# Shaping a minibinder for ARL5A

The binder covers a largely hydrophobic surface of ADP ribosylation factor like GTPase 5A (ARL5A), formed by the helices at either end of the chain and a neighboring helix and loops. All structures and outcomes here are computed rather than measured, with each swap's effect inferred from a predicted complex.

Target sequence: MGILFTRVWRLFNNQEHKVIIVGLDNAGKTTILYQFSMNEVVHTSPTIGSNVEEIVINNTRFLMWDIGGQESLCSSWNTYYTNTEFVIVVVDSTDRERIYVTREELYKMLAHEDLRKAGLLIFANKQDVKECMTVAEISQFLKLTSIKDHQWHIQACCALTGEGLCQGLEWMMSRLKIR

Starting binder, a helical design of 73 residues: SEAELEAALLDYIFDRLRRYPAALLTLMAAREIAENGSDRSRRRAKAFFRRRADRNPFARYAYETYFPGVPDQ

Computed backbone of the complex, before any changes:
Amino acid sequence: MGILFTRVWRLFNNQEHKVIIVGLDNAGKTTILYQFSMNEVVHTSPTIGSNVEEIVINNTRFLMWDIGGQESLCSSWNTYYTNTEFVIVVVDSTDRERIYVTREELYKMLAHEDLRKAGLLIFANKQDVKECMTVAEISQFLKLTSIKDHQWHIQACCALTGEGLCQGLEWMMSRLKIR
Amino acid sequence: SEAELEAALLDYIFDRLRRYPAALLTLMAAREIAENGSDRSRRRAKAFFRRRADRNPFARYAYETYFPGVPDQ
Repeated sequence: MGILFTRVWRLFNNQEHKVIIVGLDNAGKTTILYQFSMNEVVHTSPTIGSNVEEIVINNTRFLMWDIGGQESLCSSWNTYYTNTEFVIVVVDSTDRERIYVTREELYKMLAHEDLRKAGLLIFANKQDVKECMTVAEISQFLKLTSIKDHQWHIQACCALTGEGLCQGLEWMMSRLKIR
Repeated sequence: SEAELEAALLDYIFDRLRRYPAALLTLMAAREIAENGSDRSRRRAKAFFRRRADRNPFARYAYETYFPGVPDQ
């Protein structure tokens, strides 16, 4: 009978969630965060020399960066992974030529010890565009079904309209630890 | 009483969501009330999210997803 009190109290008072959001340039990462903040983005400036942007929305700290051939993927990134609950990967569903970069970097990230317990949410963005990669094609190319040591979900979305975003968030939030 | 404590908790939740209506907190609070709240609390939450559904797509999603079987106030 105190279950609601305990769970809500922890939600508002004891727990800050940390989420990483990554994707290639132009994948729609910033647009998705804009939608999450109700179109009012709250920024903290990145440290000089850092490619990582920190955005705080209520109880959730988002660390965001572009992937694709940057040194940002070297071992010095371990400080960004500590206590991360989820990794959100945003894929431009129209970008068949660069999805291999996303695959390579995804598996490098999943190999890090600090991300071993993190869940994986993939937004297949730009699904409103005709002849884009389907969710099934993206899942197959990224080899998601071979991932056995992380909970994962792939969600079709359109960041510009917000379609699909609530469904992806619902999957993620049902798996957030409330202690 | 337990009912009075739960009512105060909902007042706190709704005040926070009025001030900070961002996506994740809105959905998480709505789900917790729908799953673990009293019938009265569920009806109060349904009304709260309905009133915000036109301006807040996360409130609309919560209203449509977590509360369709809940009677109106």

Each step swaps several binder residues in the running best, and the swaps carry forward only if the design ranks better.

## Step 1: Glu6Ile, Ala22Val, Leu25Tyr

In the binder's first helix, Glu6 rests against target Leu4. Loop residue Ala22 grazes the target around Phe36, and Leu25, in helix 2, nestles against target Leu11, Phe12 and Asn58.

The design ranks far worse, with no reliable placement on the target. Tyrosine may be too bulky for the leucine's niche, or valine may crowd the loop.

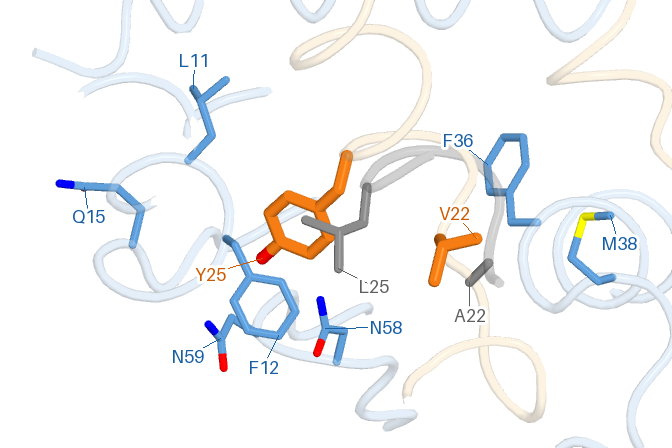
Leu25Tyr and Ala22Val, with old side chains gray, new ones orange, and target residues including Leu11, Phe12 and Phe36 blue. Each close-up shows one of several predicted models, with close polar atoms joined by dashes; a bond that most other predictions lack is treated as absent in the text.

## Step 2: Ala22Gly, Met28Arg, Arg31Gln, Pro57Leu

Ala22 makes only glancing contact. In helix 2, Met28 lies against target Leu11, Met173 and Ile178, while Arg31 hydrogen-bonds to that Met173's backbone. Pro57, in helix 4, touches target Met38.

This combination ranks better and becomes the running best. Arg28 keeps the Leu11 and Met173 contacts and takes over the backbone bond, while the other new residues only brush the target. Arginine's greasy stem and polar tip plausibly do both jobs, despite the like charge of target Arg7 nearby.

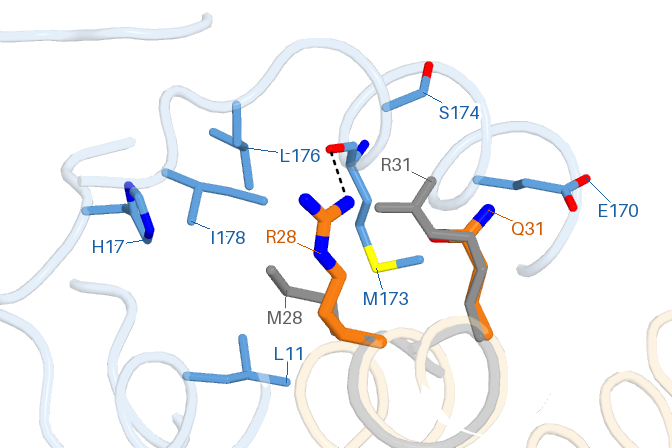
Met28Arg and Arg31Gln beside target Leu11, Glu170 and Met173.

## Step 3: Arg28Leu, Phe58Met, Tyr66Glu

Arg28 spans target Leu11 and Met173. In helix 4, Phe58 sits among target Gln35, Phe36, Met38 and Cys166, and Tyr66 hydrogen-bonds to target Glu170.

The result ranks far worse, and its position on the target is uncertain. Any swap could be responsible: leucine lacks arginine's hydrogen-bonding tip, methionine lacks a ring, and glutamate may repel Glu170.

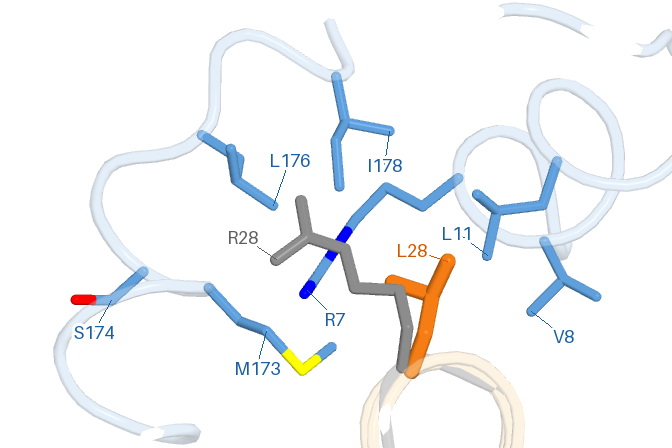
Arg28Leu near target Arg7, Leu11 and Met173.

## Step 4: Arg16Gln, Asn36His, Tyr61Trp

Arg16, in helix 1, touches target Phe12, and Asn36, in helix 2, touches target Leu4. Tyr61, in helix 4, covers target Cys166 and Gln167 and hydrogen-bonds to Glu170.

The design ranks better, so all three swaps stay. Gln16 and Trp61 preserve the old contacts, while His36 reaches target Ile3, Leu4 and Arg7, hydrogen-bonding to the last. Broader coverage of the target's first helix may contribute.

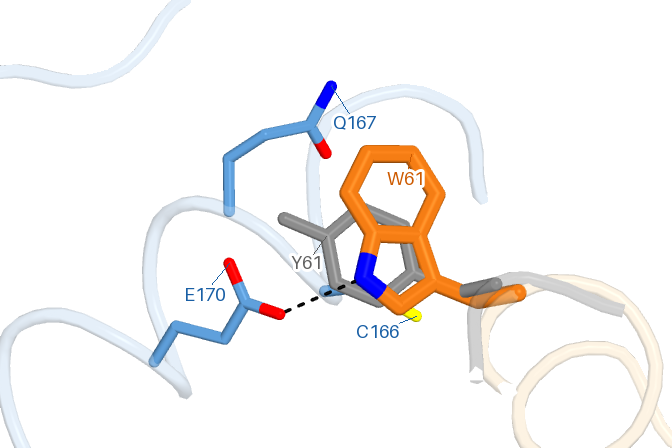
Tyr61Trp against target Cys166, Gln167 and Glu170.

## Step 5: Leu10Arg, Ala23Leu, Leu57Asp

Leu10 skims target Leu4, and Leu57 skims target Gln35, Gly162 and Cys166. Ala23, in helix 2, presses against target Phe36, their backbones hydrogen-bonded.

This version ranks far worse and yields no trustworthy complex. Backbones that close probably leave little room for leucine, though the new charges could also hurt.

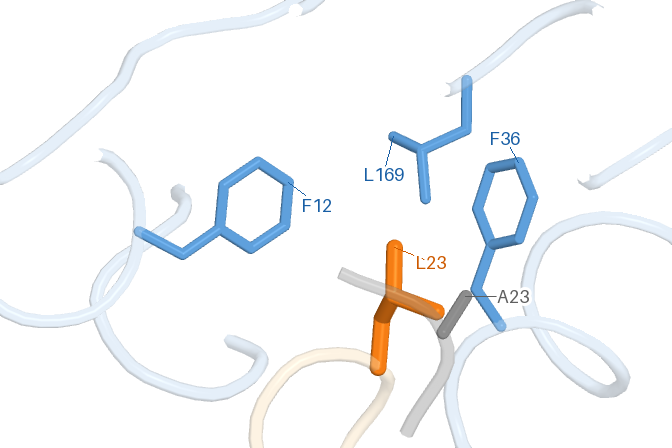
Ala23Leu with target Phe12, Phe36 and Leu169.

## Step 6: Phe14Leu, His36Asn, Gly37Phe, Trp61Tyr

Phe14 has no consistent target contact, and loop residue Gly37 grazes target Leu4. His36 and Trp61, hydrogen-bonded to target Arg7 and Glu170 respectively, revert to their starting identities.

The ranking hardly moves. Tyr61 keeps the Glu170 bond, Asn36 loses its bond to Arg7, and Phe37 settles on target Leu4 and Val8. That new packing may offset the losses, which include binder Arg28's bond to the target backbone.

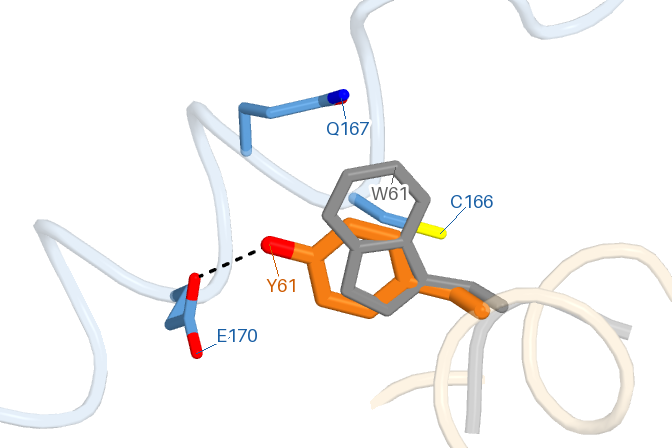
Trp61Tyr beside target Cys166, Gln167 and Glu170.

## Step 7: Leu10Ile, Ala23Val, Leu25Ile

Leu10 lightly touches target Leu4, Ala23 pairs with target Phe36, and Leu25 meets target Phe12 and Asn58.

Together the swaps rank far worse. Val23 touches target Phe36 and Leu169 but loses the backbone hydrogen bond, Ile25 loses Asn58, and Ile10 changes little. Side chains that branch right beside the backbone likely keep helix 2 from seating closely.

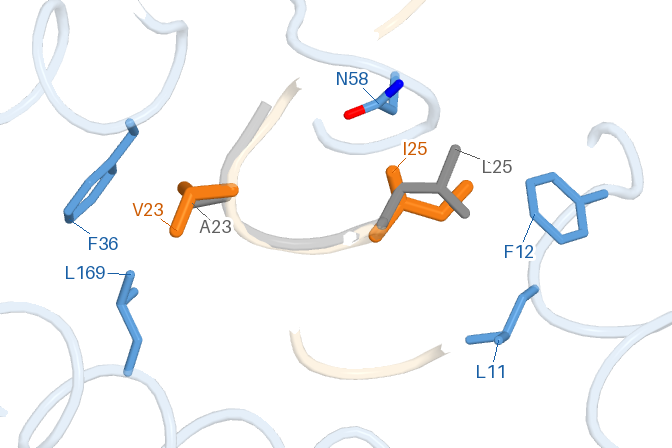
Leu25Ile and Ala23Val among target Phe12, Phe36, Asn58 and Leu169.

## Step 8: Tyr12Met, Gly22Met, Arg28Glu

Tyr12, in helix 1, leans on target Phe12. Gly22 skirts the target around Ser37, and Arg28 bonds to target Met173's backbone.

The design ranks worse. Met12 still meets Phe12, and Met22 contacts target Ser37 and Ile57. Glu28 stays against target Leu11 and Met173, but its carboxylate cannot donate the hydrogen bond, a plausible source of the drop.

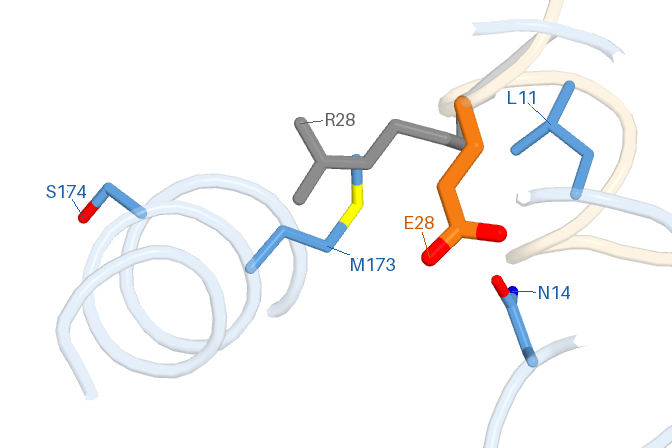
Arg28Glu near target Leu11 and Met173.

## Step 9: Glu6Val, Leu9Met, Trp61Arg

Glu6 touches target Leu4, and Leu9, a turn along, fits against target Leu4, Phe5 and Val8. Trp61 hydrogen-bonds to target Glu170.

It ranks about the same as the running best. Val6 loses steady contact and Met9 gives up Val8, while Arg61 forms a salt bridge with Glu170. That acid seems to accept a charged partner as well as a neutral one.

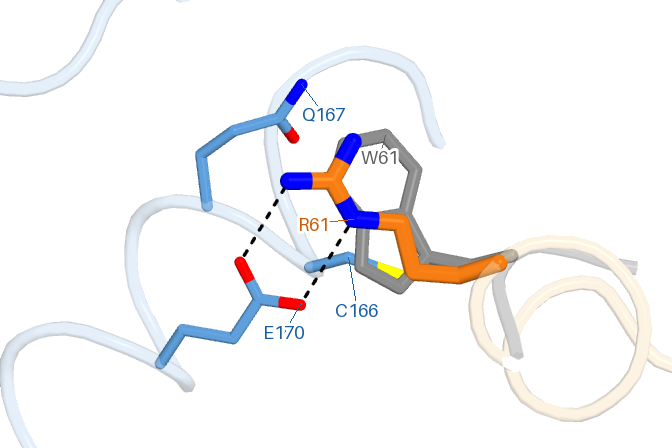
Trp61Arg with target Cys166, Gln167 and Glu170.

## Step 10: Ile33Leu, His36Lys, Arg55Ala

Ile33, in helix 2, brushes target Leu4, and loop residue Arg55 brushes target Met38. His36 contacts target Ile3, Leu4 and Arg7.

The ranking is essentially unchanged. Leu33 and Ala55 remain peripheral, Lys36 keeps only Ile3, and binder Leu24 gains a backbone hydrogen bond to target Asn58. The histidine's contacts appear dispensable.

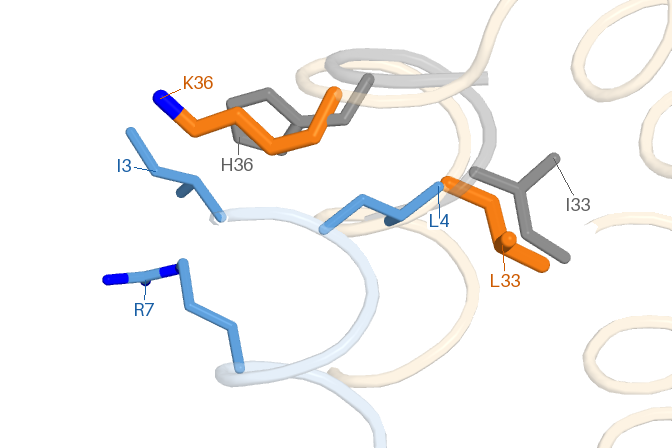
His36Lys and Ile33Leu beside target Ile3, Leu4 and Arg7.

## Step 11: Leu25Asn, Arg28Asn, Glu32Asp, Trp61Gln

Along helix 2, Leu25 meets target Phe12, Arg28 meets target Leu11 and Met173, and Glu32 forms a salt bridge with target Arg7. Trp61 lies over target Glu170.

This set ranks far worse, with no dependable arrangement of the two proteins. Smaller polar side chains probably sacrifice both reach and hydrophobic cover.

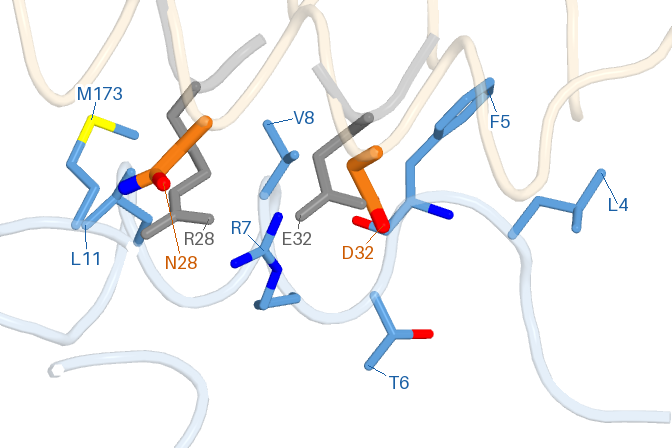
Arg28Asn and Glu32Asp near target Arg7, Leu11 and Met173.

## Step 12: Leu9Val, Arg55Val, Phe58Tyr

Leu9 contacts target Leu4, Phe5 and Val8. Arg55 skims target Met38, while Phe58 fills the space by target Gln35, Phe36, Met38 and Cys166.

The design ranks roughly level. Val9 loses Leu4, Val55 still skims Met38, and Tyr58 trades its Phe36 contact for a hydrogen bond to Gln35's backbone. Either aromatic ring seems to fit.

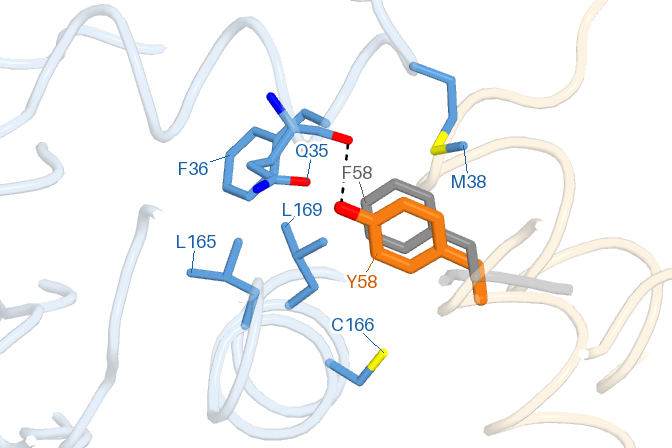
Phe58Tyr among target Gln35, Phe36, Met38 and Cys166.

## Step 13: Leu5Glu, Ala30Gly, Ser41Asp

Leu5, Ala30 and Ser41 sit in helices 1, 2 and 3, none in regular contact with the target.

The trio ranks better and joins the running best. Asp41 just grazes target Leu4, binder Glu6 loses its contact there, and Glu5 and Gly30 stay off the interface. The contacts do not explain the gain.

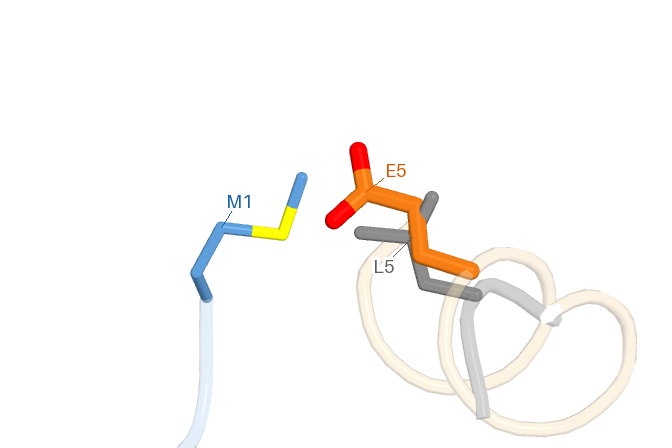
Leu5Glu with target Met1.

## Step 14: Leu9His, Tyr12Met, Arg19Ala, Glu35Tyr

Leu9 and Tyr12 cover the target's first helix from Leu4 to Phe12. Arg19 just reaches target Glu40, and Glu35 has no lasting target contact.

This variant ranks worse. His9 retains only target Phe5, Met12 shifts to target Trp9, and neither Ala19 nor Tyr35 engages. A polar histidine may suit this oily strip poorly, and losing tyrosine's ring may also matter.

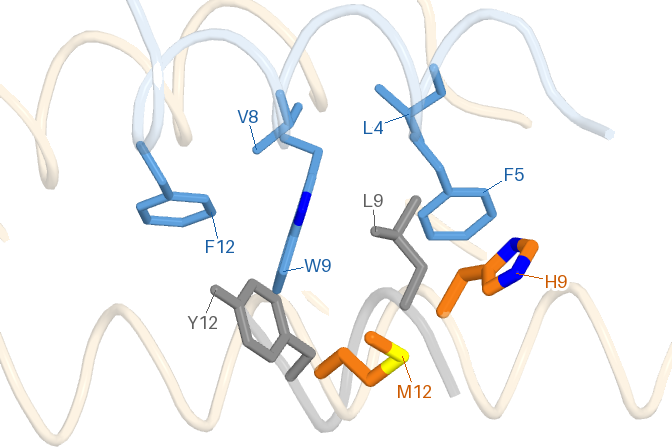
Leu9His and Tyr12Met along target Leu4, Phe5, Val8, Trp9 and Phe12.

## Step 15: Arg19Ser, Glu32His, Tyr66Arg

Arg19 grazes target Glu40, Glu32 pairs with target Arg7, and Tyr66 both rests on and hydrogen-bonds to target Glu170.

The design ranks worse. Arg66 forms a salt bridge with Glu170, but Ser19 and His32 make no consistent contact. Losing the Arg7 salt bridge, and perhaps the tyrosine's packing, may outweigh the new pairing.

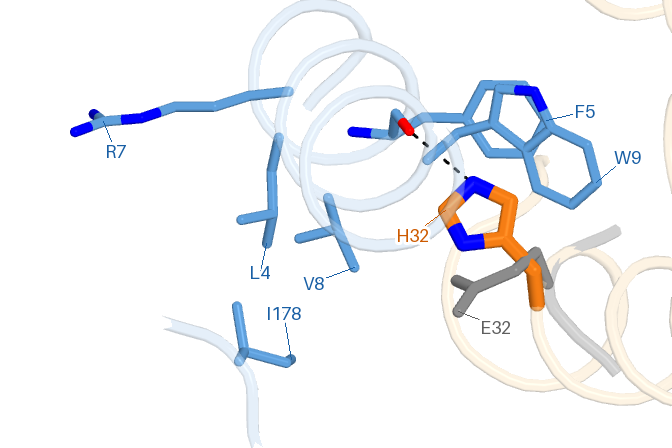
Glu32His near target Leu4, Arg7 and Val8.

## The resulting design

The best design comes from step 13 and also carries the swaps of steps 2 and 4. It ranks far better than the start, with a confidently predicted interface.

Final sequence: SEAEEEAALLDYIFDQLRRYPGALLTLRAGQEIAEHGSDRDRRRAKAFFRRRADRNLFARWAYETYFPGVPDQ

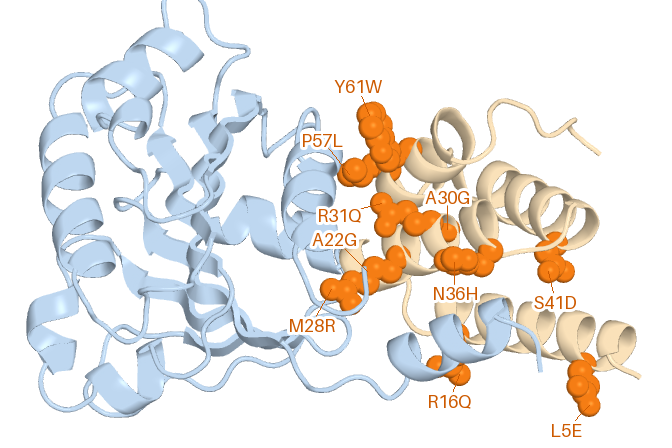
The final complex, with the target pale blue, the binder pale orange and changed side chains as orange spheres.

## What ARL5A wants from a binder

Because swaps come in groups, single-position preferences are inferences. The predictions favor a closely seated helix 2: small Ala23 against target Phe36, Leu24 and Leu27 on target Met173, and Leu25 on target Leu11 and Phe12. They also favor a long hydrogen-bond donor, arginine, at binder position 28 and glutamate at 32, facing target Arg7.

On the flanks, they favor a hydrophobic residue at binder position 9, tyrosine at 12, an aromatic ring at 58, and hydrogen-bond donors for target Glu170: tryptophan, tyrosine or arginine at 61 and tyrosine at 66. Positions 36 and 55 look forgiving.

The predictions argue against enlarging Ala23, replacing Leu25 even with isoleucine, shortening Arg28, giving up Glu32's salt bridge, or placing an acid opposite target Glu170.